Side-chain recognition of a flavodoxin-like domain by a minibinder

The target was a flavodoxin-like domain-containing protein from Bacillota.

Target sequence: MRVLIMHSGEGKIADLAQSLQRSFEKEGSRADLVSAAEGSTPISSAPYDLVCLLSSFSGLFKPKVPVEIDNILKRCTRLEGKKGAAFVPAKLGSTKALRLLMSLMERQGMIVDYFSTLSSPADAQSAAQRLASTAR

Starting binder sequence: SGLTVAEIAEELDLDEEDLRENLRRKSYDREIFLAIVAYKRRLKAAGVSEDEIGDAFDRVLDEAGNDPEKIYAKLEAAVERLLQ

Structure prediction before any mutation:
């Protein structure tokens, strides 16, 4: 399986994205990592079987994601019909933040079949195992 | 007051299990959420929209961090502005 992992670029979320990349590679997949905070180069999703989006968020009552998340989704092409997975940190407000992140991906025409919170490398390993087993 | 965690979560439209975890970790204490419920009820009674209330309270928590004195002072100021 070929996986694209996009993330909002902040320290802990970037570390979790790297853990997710390593976890997919342990499962026999190839995973590319892209920071939403870096560059403006167009990204084609066409080579990938799965697109993962990891984002920080702020707010409990009206959660918001960094503007970079909107921007990277616009930079990414061929997302219509693409399988997606959404992730946010585990903290108060994460349920609403996940719904927001999923809705942004779905506006691009993605099929988001997996969503979860992440707080540790073990969470990343569990997610990669489940996503890799579903692809087989 | 007499509100359960489930009642607080329902009132604030928060996930109950996330709220229980927050209280277990002592991130925001229960008294802060009870104050938020009381202020939300006052604002709703005055006709302030859910969106305005949520946006204002999220700004308070973002600006005050986890300092109860700052949270209470900023909540009171935000409520006063919205009721003007």

All structures and binding effects described here came from computation rather than experiment.

The first round introduced Tyr28Asp + Leu61Phe into the binder. Tyr28 had grazed target Leu60 and Leu92, and Leu61 had rested against target Leu60. Predicted engagement was comparable to that of the starting design, which was retained. Asp28 made no lasting contact, while the new ring reached both Leu60 and Phe61 of the target without evident net benefit.

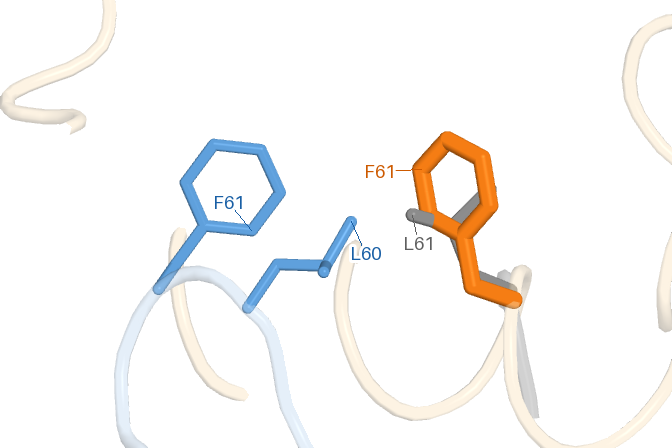
Leu61Phe beside target Leu60 and Phe61, with the old side chain gray, the new one orange and target residues blue. Dashes in these pictures mark polar contacts in a single prediction; the text counts only contacts that most of the models share.

Round two combined Leu12Gly + Asp13Arg + Asp18Asn + Asp58Glu. Leu12 had touched target Phe61, Asp13 had formed a salt bridge with target Lys96, and Asp18 had hydrogen-bonded to target Thr95. Asp58 had hydrogen-bonded to the target backbone at Leu60, Phe61 and Lys62. The combination was predicted to be strongly destabilizing for binding. No reliable binding arrangement emerged, and with several anchors altered together, none could be singled out.

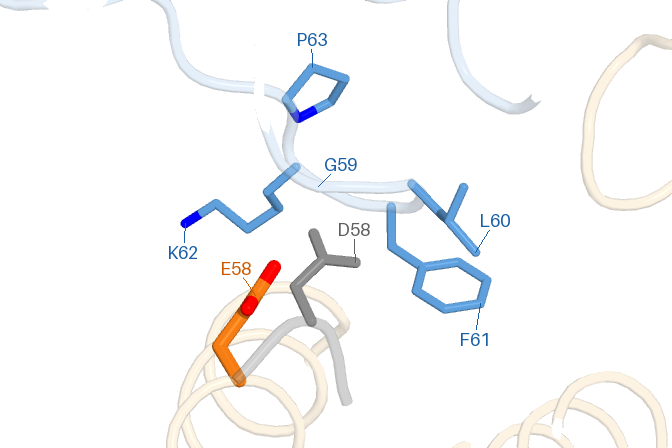
Asp58Glu, superimposed on the earlier complex, beside target residues Gly59 to Pro63.

Next came Asn22Asp + Asp51Glu + Gly54Ala + Asp58Pro. Asn22 had lain against target Leu92, Asp51 and Gly54 had brushed target Lys62, and Asp58 had gripped the target's loop backbone. Predicted binding was greatly diminished, and the binder could not be placed with confidence. Proline cannot reproduce the hydrogen bonds of a carboxylate, a plausible cause, although the other mutations may have contributed.

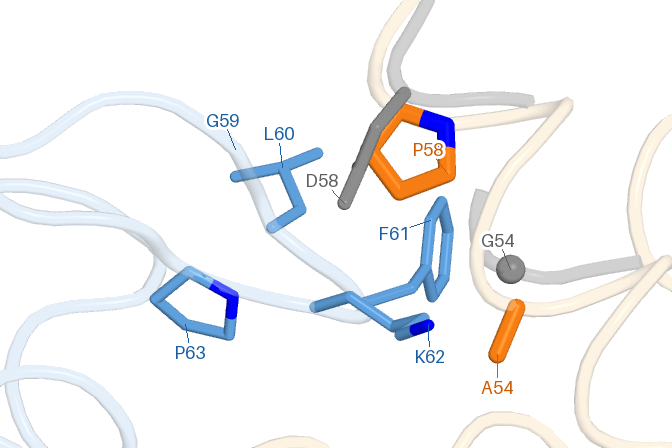
Asp58Pro + Gly54Ala, superimposed on the earlier complex, near target residues Gly59 to Pro63.

Round four tested Asp18Glu alone, in the binder's second helix, where the aspartate had met target Leu92 and Thr95. The complex was predicted to be tighter, and this became the best design so far. Glu18 kept those contacts, leaned against target Ser94 and hydrogen-bonded to the backbone of target Gly93, Ser94 and Thr95. The extra methylene probably let the carboxylate reach the start of a target helix, where exposed backbone NH groups suit a negative charge.

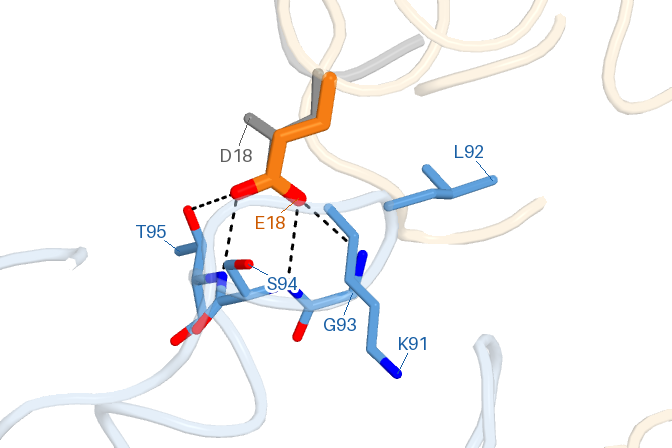
Asp18Glu beside target residues Lys91 to Thr95.

Asn22Glu + Asp51Pro followed. Asn22 had touched target Leu92, and Asp51 now formed a salt bridge with target Lys62. Modelled engagement was reduced relative to the best design so far. Glu22 still met the leucine, but Pro51 only skimmed the lysine. The lost charge pair, or proline's strain on the fourth helix, may have been responsible.

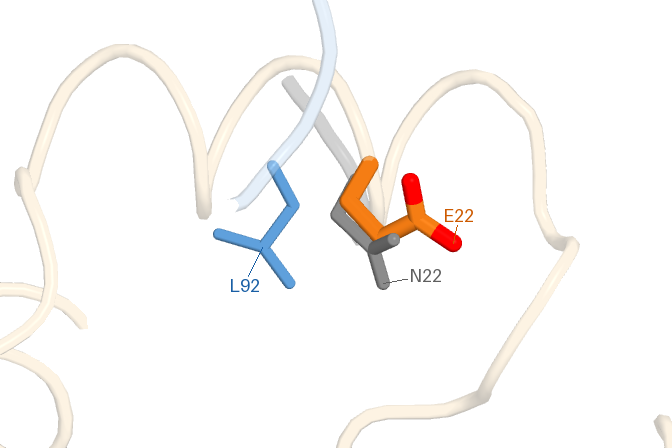
Asn22Glu beside target Leu92.

Round six introduced Asn22Phe + Ser27Pro, replacing the asparagine beside target Leu92 and a serine with no persistent target contact. The pair was predicted to stabilize binding and was carried forward. Phe22 lay against target Leu92, as did binder Leu19, and binder Phe33 reached target Leu60. Better hydrophobic cover was one possible reason, but Pro27, though it held no contact, could have helped by stiffening the third helix's start.

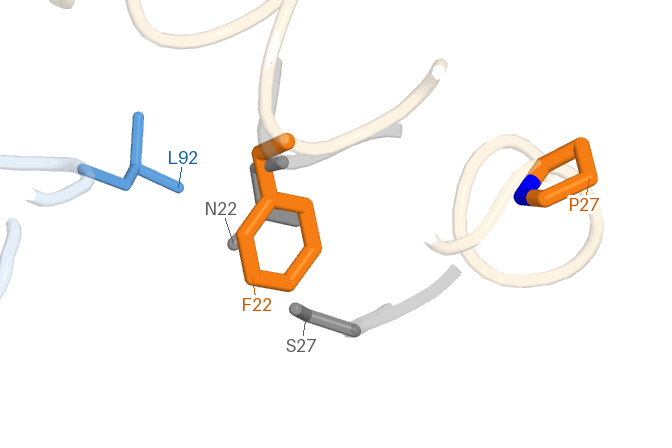
Asn22Phe + Ser27Pro, with target Leu92.

Leu14Asp + Ile36Arg changed a loop leucine that had contacted target Leu60 and Phe61, and a third-helix isoleucine that had contacted target Phe61. Predicted binding fell sharply, with no dependable placement of the binder. Both mutations put charges against a nonpolar patch, where shedding water would presumably be costly.

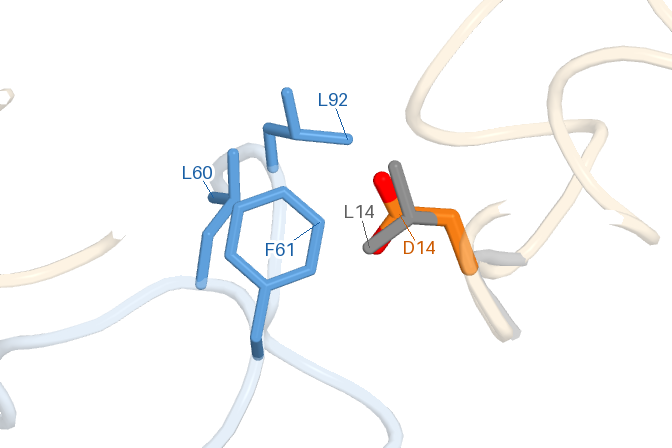
Leu14Asp, superimposed on the earlier complex, near target Leu60, Phe61 and Leu92.

Round eight paired Leu12Ile + Asp13Gly. Leu12 had rested on target Phe61, while Asp13 had held target Lys96 through a salt bridge and a backbone hydrogen bond. The modelled complex was much weaker. Ile12 still touched the ring and Gly13 kept the backbone bond, but the salt bridge vanished. That loss and a more flexible loop were likely factors, though the branched isoleucine could not be excluded.

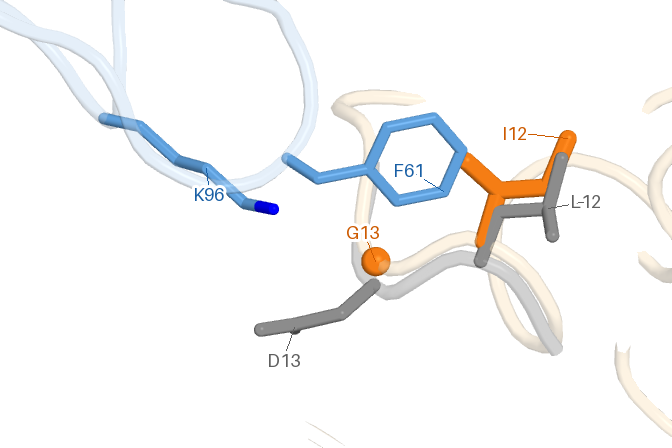
Leu12Ile + Asp13Gly beside target Phe61 and Lys96.

Ile36Met altered another neighbor of target Phe61. Predicted engagement was comparable to the best design so far, and the mutation was not kept. Met36 met the same ring, suggesting that either hydrophobic shape could serve.

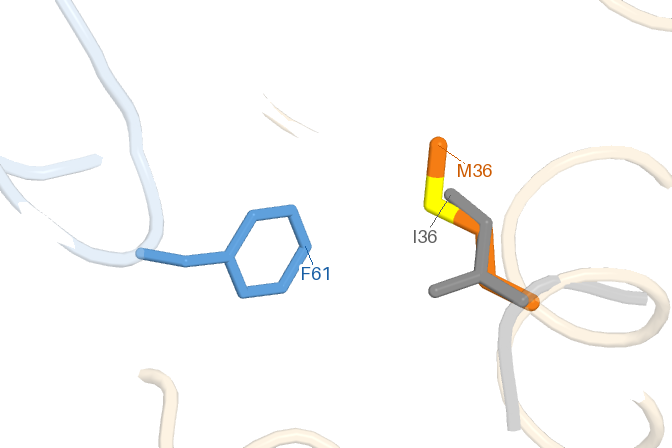
Ile36Met beside target Phe61.

Round ten combined Glu18Gln + Leu19Phe + Ile36Val + Asp55Glu. Glu18 had bound the target backbone from Gly93 to Thr95, Leu19 and Ile36 had touched target Leu92 and Phe61 respectively, and Asp55 had paired with target Lys62 and Lys64. The set was predicted to be markedly destabilizing. Phe19 and Val36 kept their partners, but Gln18 lost the backbone bonds, Glu55 bridged only to Lys64, and binder Asp13 released target Lys96. Erosion of several polar contacts probably mattered, though no mutation was isolated.

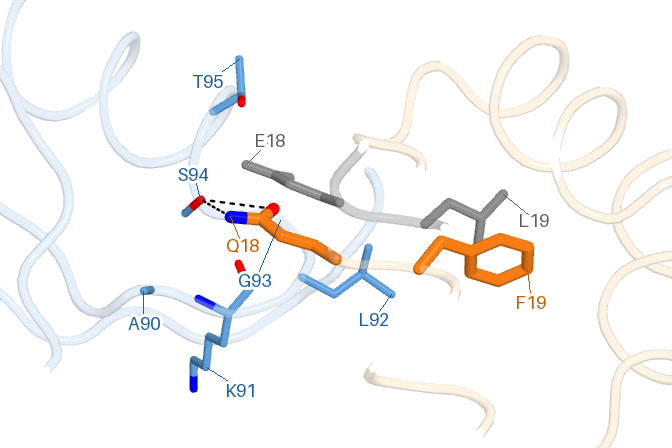
Glu18Gln + Leu19Phe beside target residues Ala90 to Thr95.

Asp62Lys reversed the charge of a binder residue with no sustained target contact. Predicted binding was diminished. The new lysine also stayed clear of the target, and binder Phe33 lost touch with target Leu60. The contacts offered no clear explanation, although added positive charge may have been unfavorable toward the target's lysine-bearing loop.

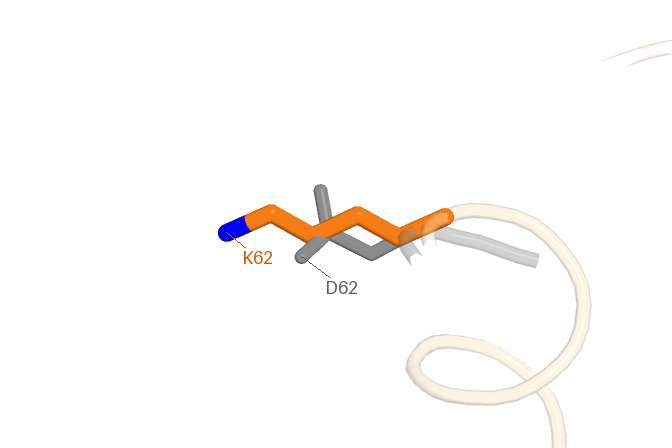
Asp62Lys on the binder, with no target residue close enough to be drawn.

Round twelve tested Leu14Asp by itself, replacing the leucine against target Leu60 and Phe61. The complex was predicted to be far weaker. Asp14 abandoned both for target Leu92 and a salt bridge with target Lys96, while binder Asp13 switched to target Arg99. The new charge pairs apparently could not repay the lost hydrophobic contact.

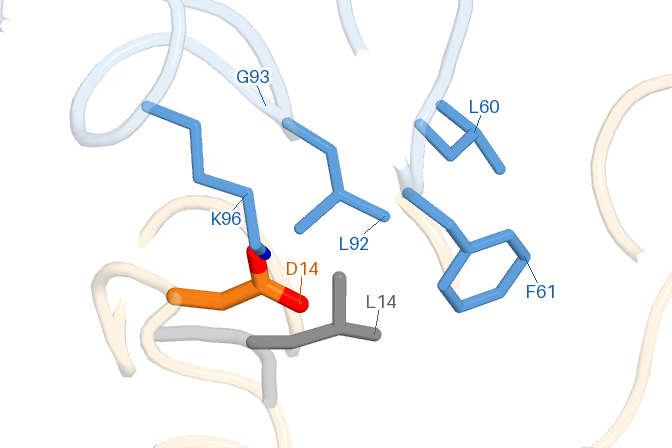
Leu14Asp among target Leu60, Phe61, Leu92, Gly93 and Lys96.

Phe57Trp + Asp62Lys enlarged a ring that had rested on target Phe61 and again replaced the noncontacting aspartate. Modelled engagement was reduced. Trp57 kept the aromatic contact, and the lysine found no partner. Because Asp62Lys had been unfavorable alone, the tryptophan was not necessarily at fault.

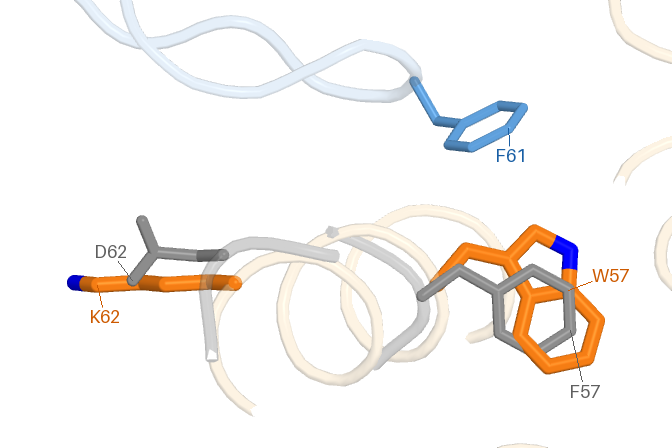
Phe57Trp + Asp62Lys, with target Phe61.

Round fourteen introduced Asp15Asn + Asp29Phe + Ile36Met + Tyr72Arg. Asp15 had grazed target Thr95 and Ile36 had contacted target Phe61, while Asp29 and Tyr72 had no regular target partners. The combination was predicted to stabilize binding and became the best design so far. Asn15 brushed target Leu92 and Thr95, Met36 stayed on the ring, and Phe29 and Arg72 held no contacts. The interface did not explain the gain, and Ile36Met alone had made little difference.

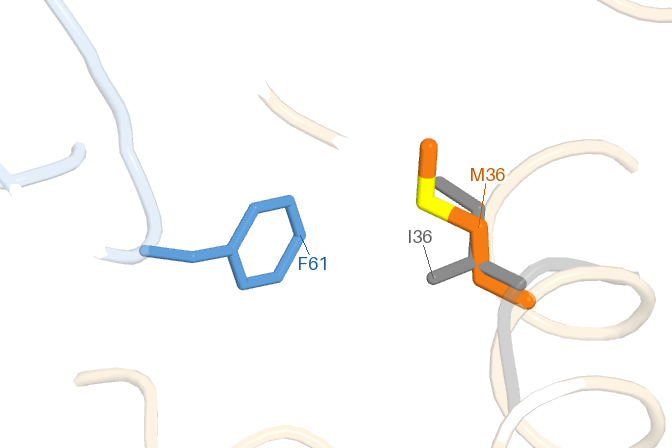
Ile36Met next to target Phe61.

Glu18Asp shortened the side chain that had hydrogen-bonded to target Gly93, Ser94 and Thr95. Predicted binding was diminished. Asp18 touched target Lys91 and Leu92 but lost those bonds, and binder Asp55 parted from target Lys62. This mirrored round four and supported the inference that the carboxylate needed glutamate's reach.

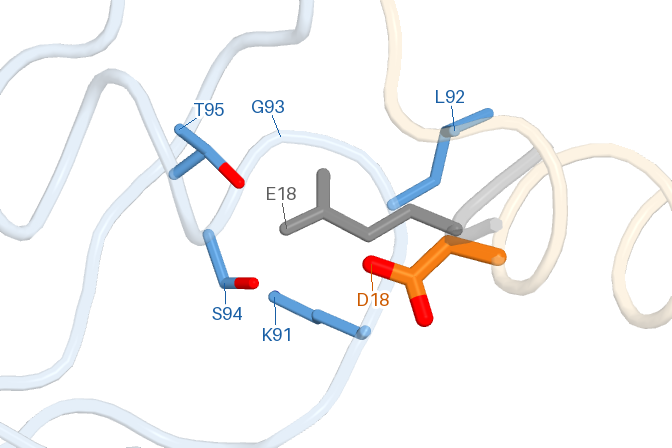
Glu18Asp beside target residues Lys91 to Thr95.

Round sixteen combined Leu14Ala + Phe22Ile + Asp58Glu + Leu61Phe. Leu14 had spanned target Leu60, Phe61 and Leu92, Phe22 had covered target Leu92, Asp58 had bound the target's loop backbone, and Leu61 had met target Leu60. The modelled complex was much weaker and lacked a trustworthy geometry. Trimming Leu14 and lengthening Asp58 were the likeliest causes, since Leu61Phe had been tolerated in round one.

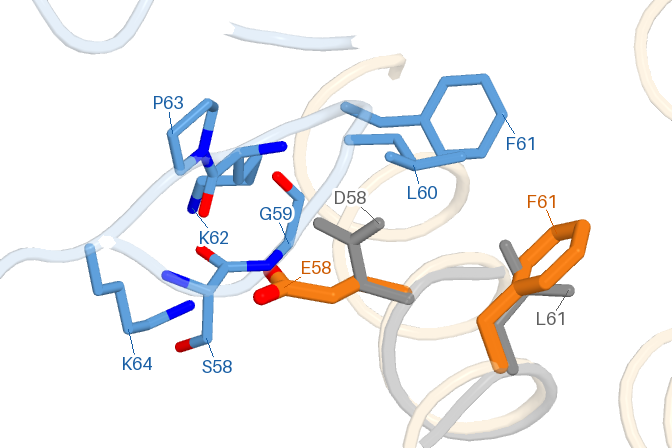
Asp58Glu + Leu61Phe, superimposed on the earlier complex, near target residues Ser58 to Lys64.

Phe22Asp + Asp55Glu replaced the ring on target Leu92 and the aspartate paired with target Lys62 and Lys64. Predicted engagement was comparable to the best design so far, which stood unchanged. Asp22 still touched the leucine, now joined by binder Phe33, while Glu55 lay against target Lys62 without either salt bridge. Neither the ring nor those bridges appeared essential here.

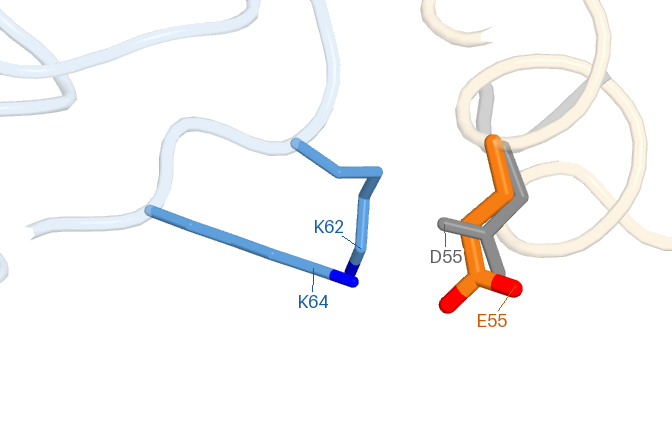
Asp55Glu beside target Lys62 and Lys64.

The best design overall came from round fourteen and carried Asp15Asn + Asp18Glu + Asn22Phe + Ser27Pro + Asp29Phe + Ile36Met + Tyr72Arg. It was predicted to bind far better than the starting design, with a confidently modelled interface.

Final binder sequence: SGLTVAEIAEELDLNEEELREFLRRKPYFREIFLAMVAYKRRLKAAGVSEDEIGDAFDRVLDEAGNDPEKIRAKLEAAVERLLQ

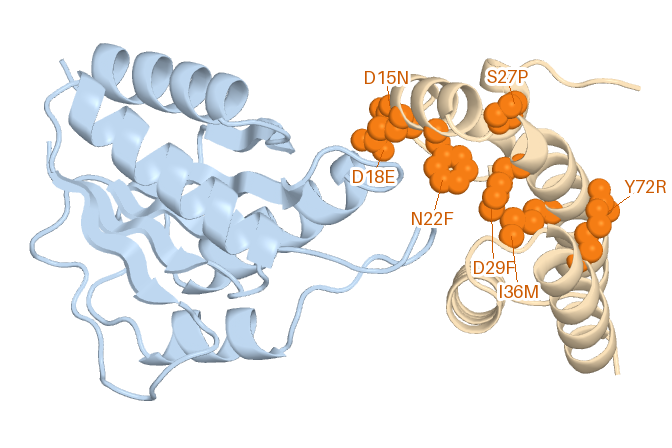
The final complex, with the target pale blue, the binder pale orange and side chains that differ from the start as orange spheres.

The predictions favored a hydrophobic surface around target Leu60, Phe61 and Leu92, supplied by binder Leu12, Leu14, Leu19, Phe33, Met36, Phe57 and Leu61. Leu14 had the clearest support, whereas position 36 accepted isoleucine or methionine, and position 22, at the edge, accepted phenylalanine or aspartate.

Around that surface, the predictions favored precisely placed carboxylates on the binder: glutamate at 18 for the target backbone from Gly93 to Thr95, aspartate at 58 for the backbone from Leu60 to Lys62, and aspartate at 13 for target Lys96. Positions 13 and 58 were never changed alone, but every variant altering either fared far worse. Acids at 51 and 55 complemented target Lys62 and Lys64, with more latitude at 55. The predictions disfavored putting charge into the hydrophobic center, shortening or neutralizing Glu18, replacing Asp58, and placing lysine at binder position 62.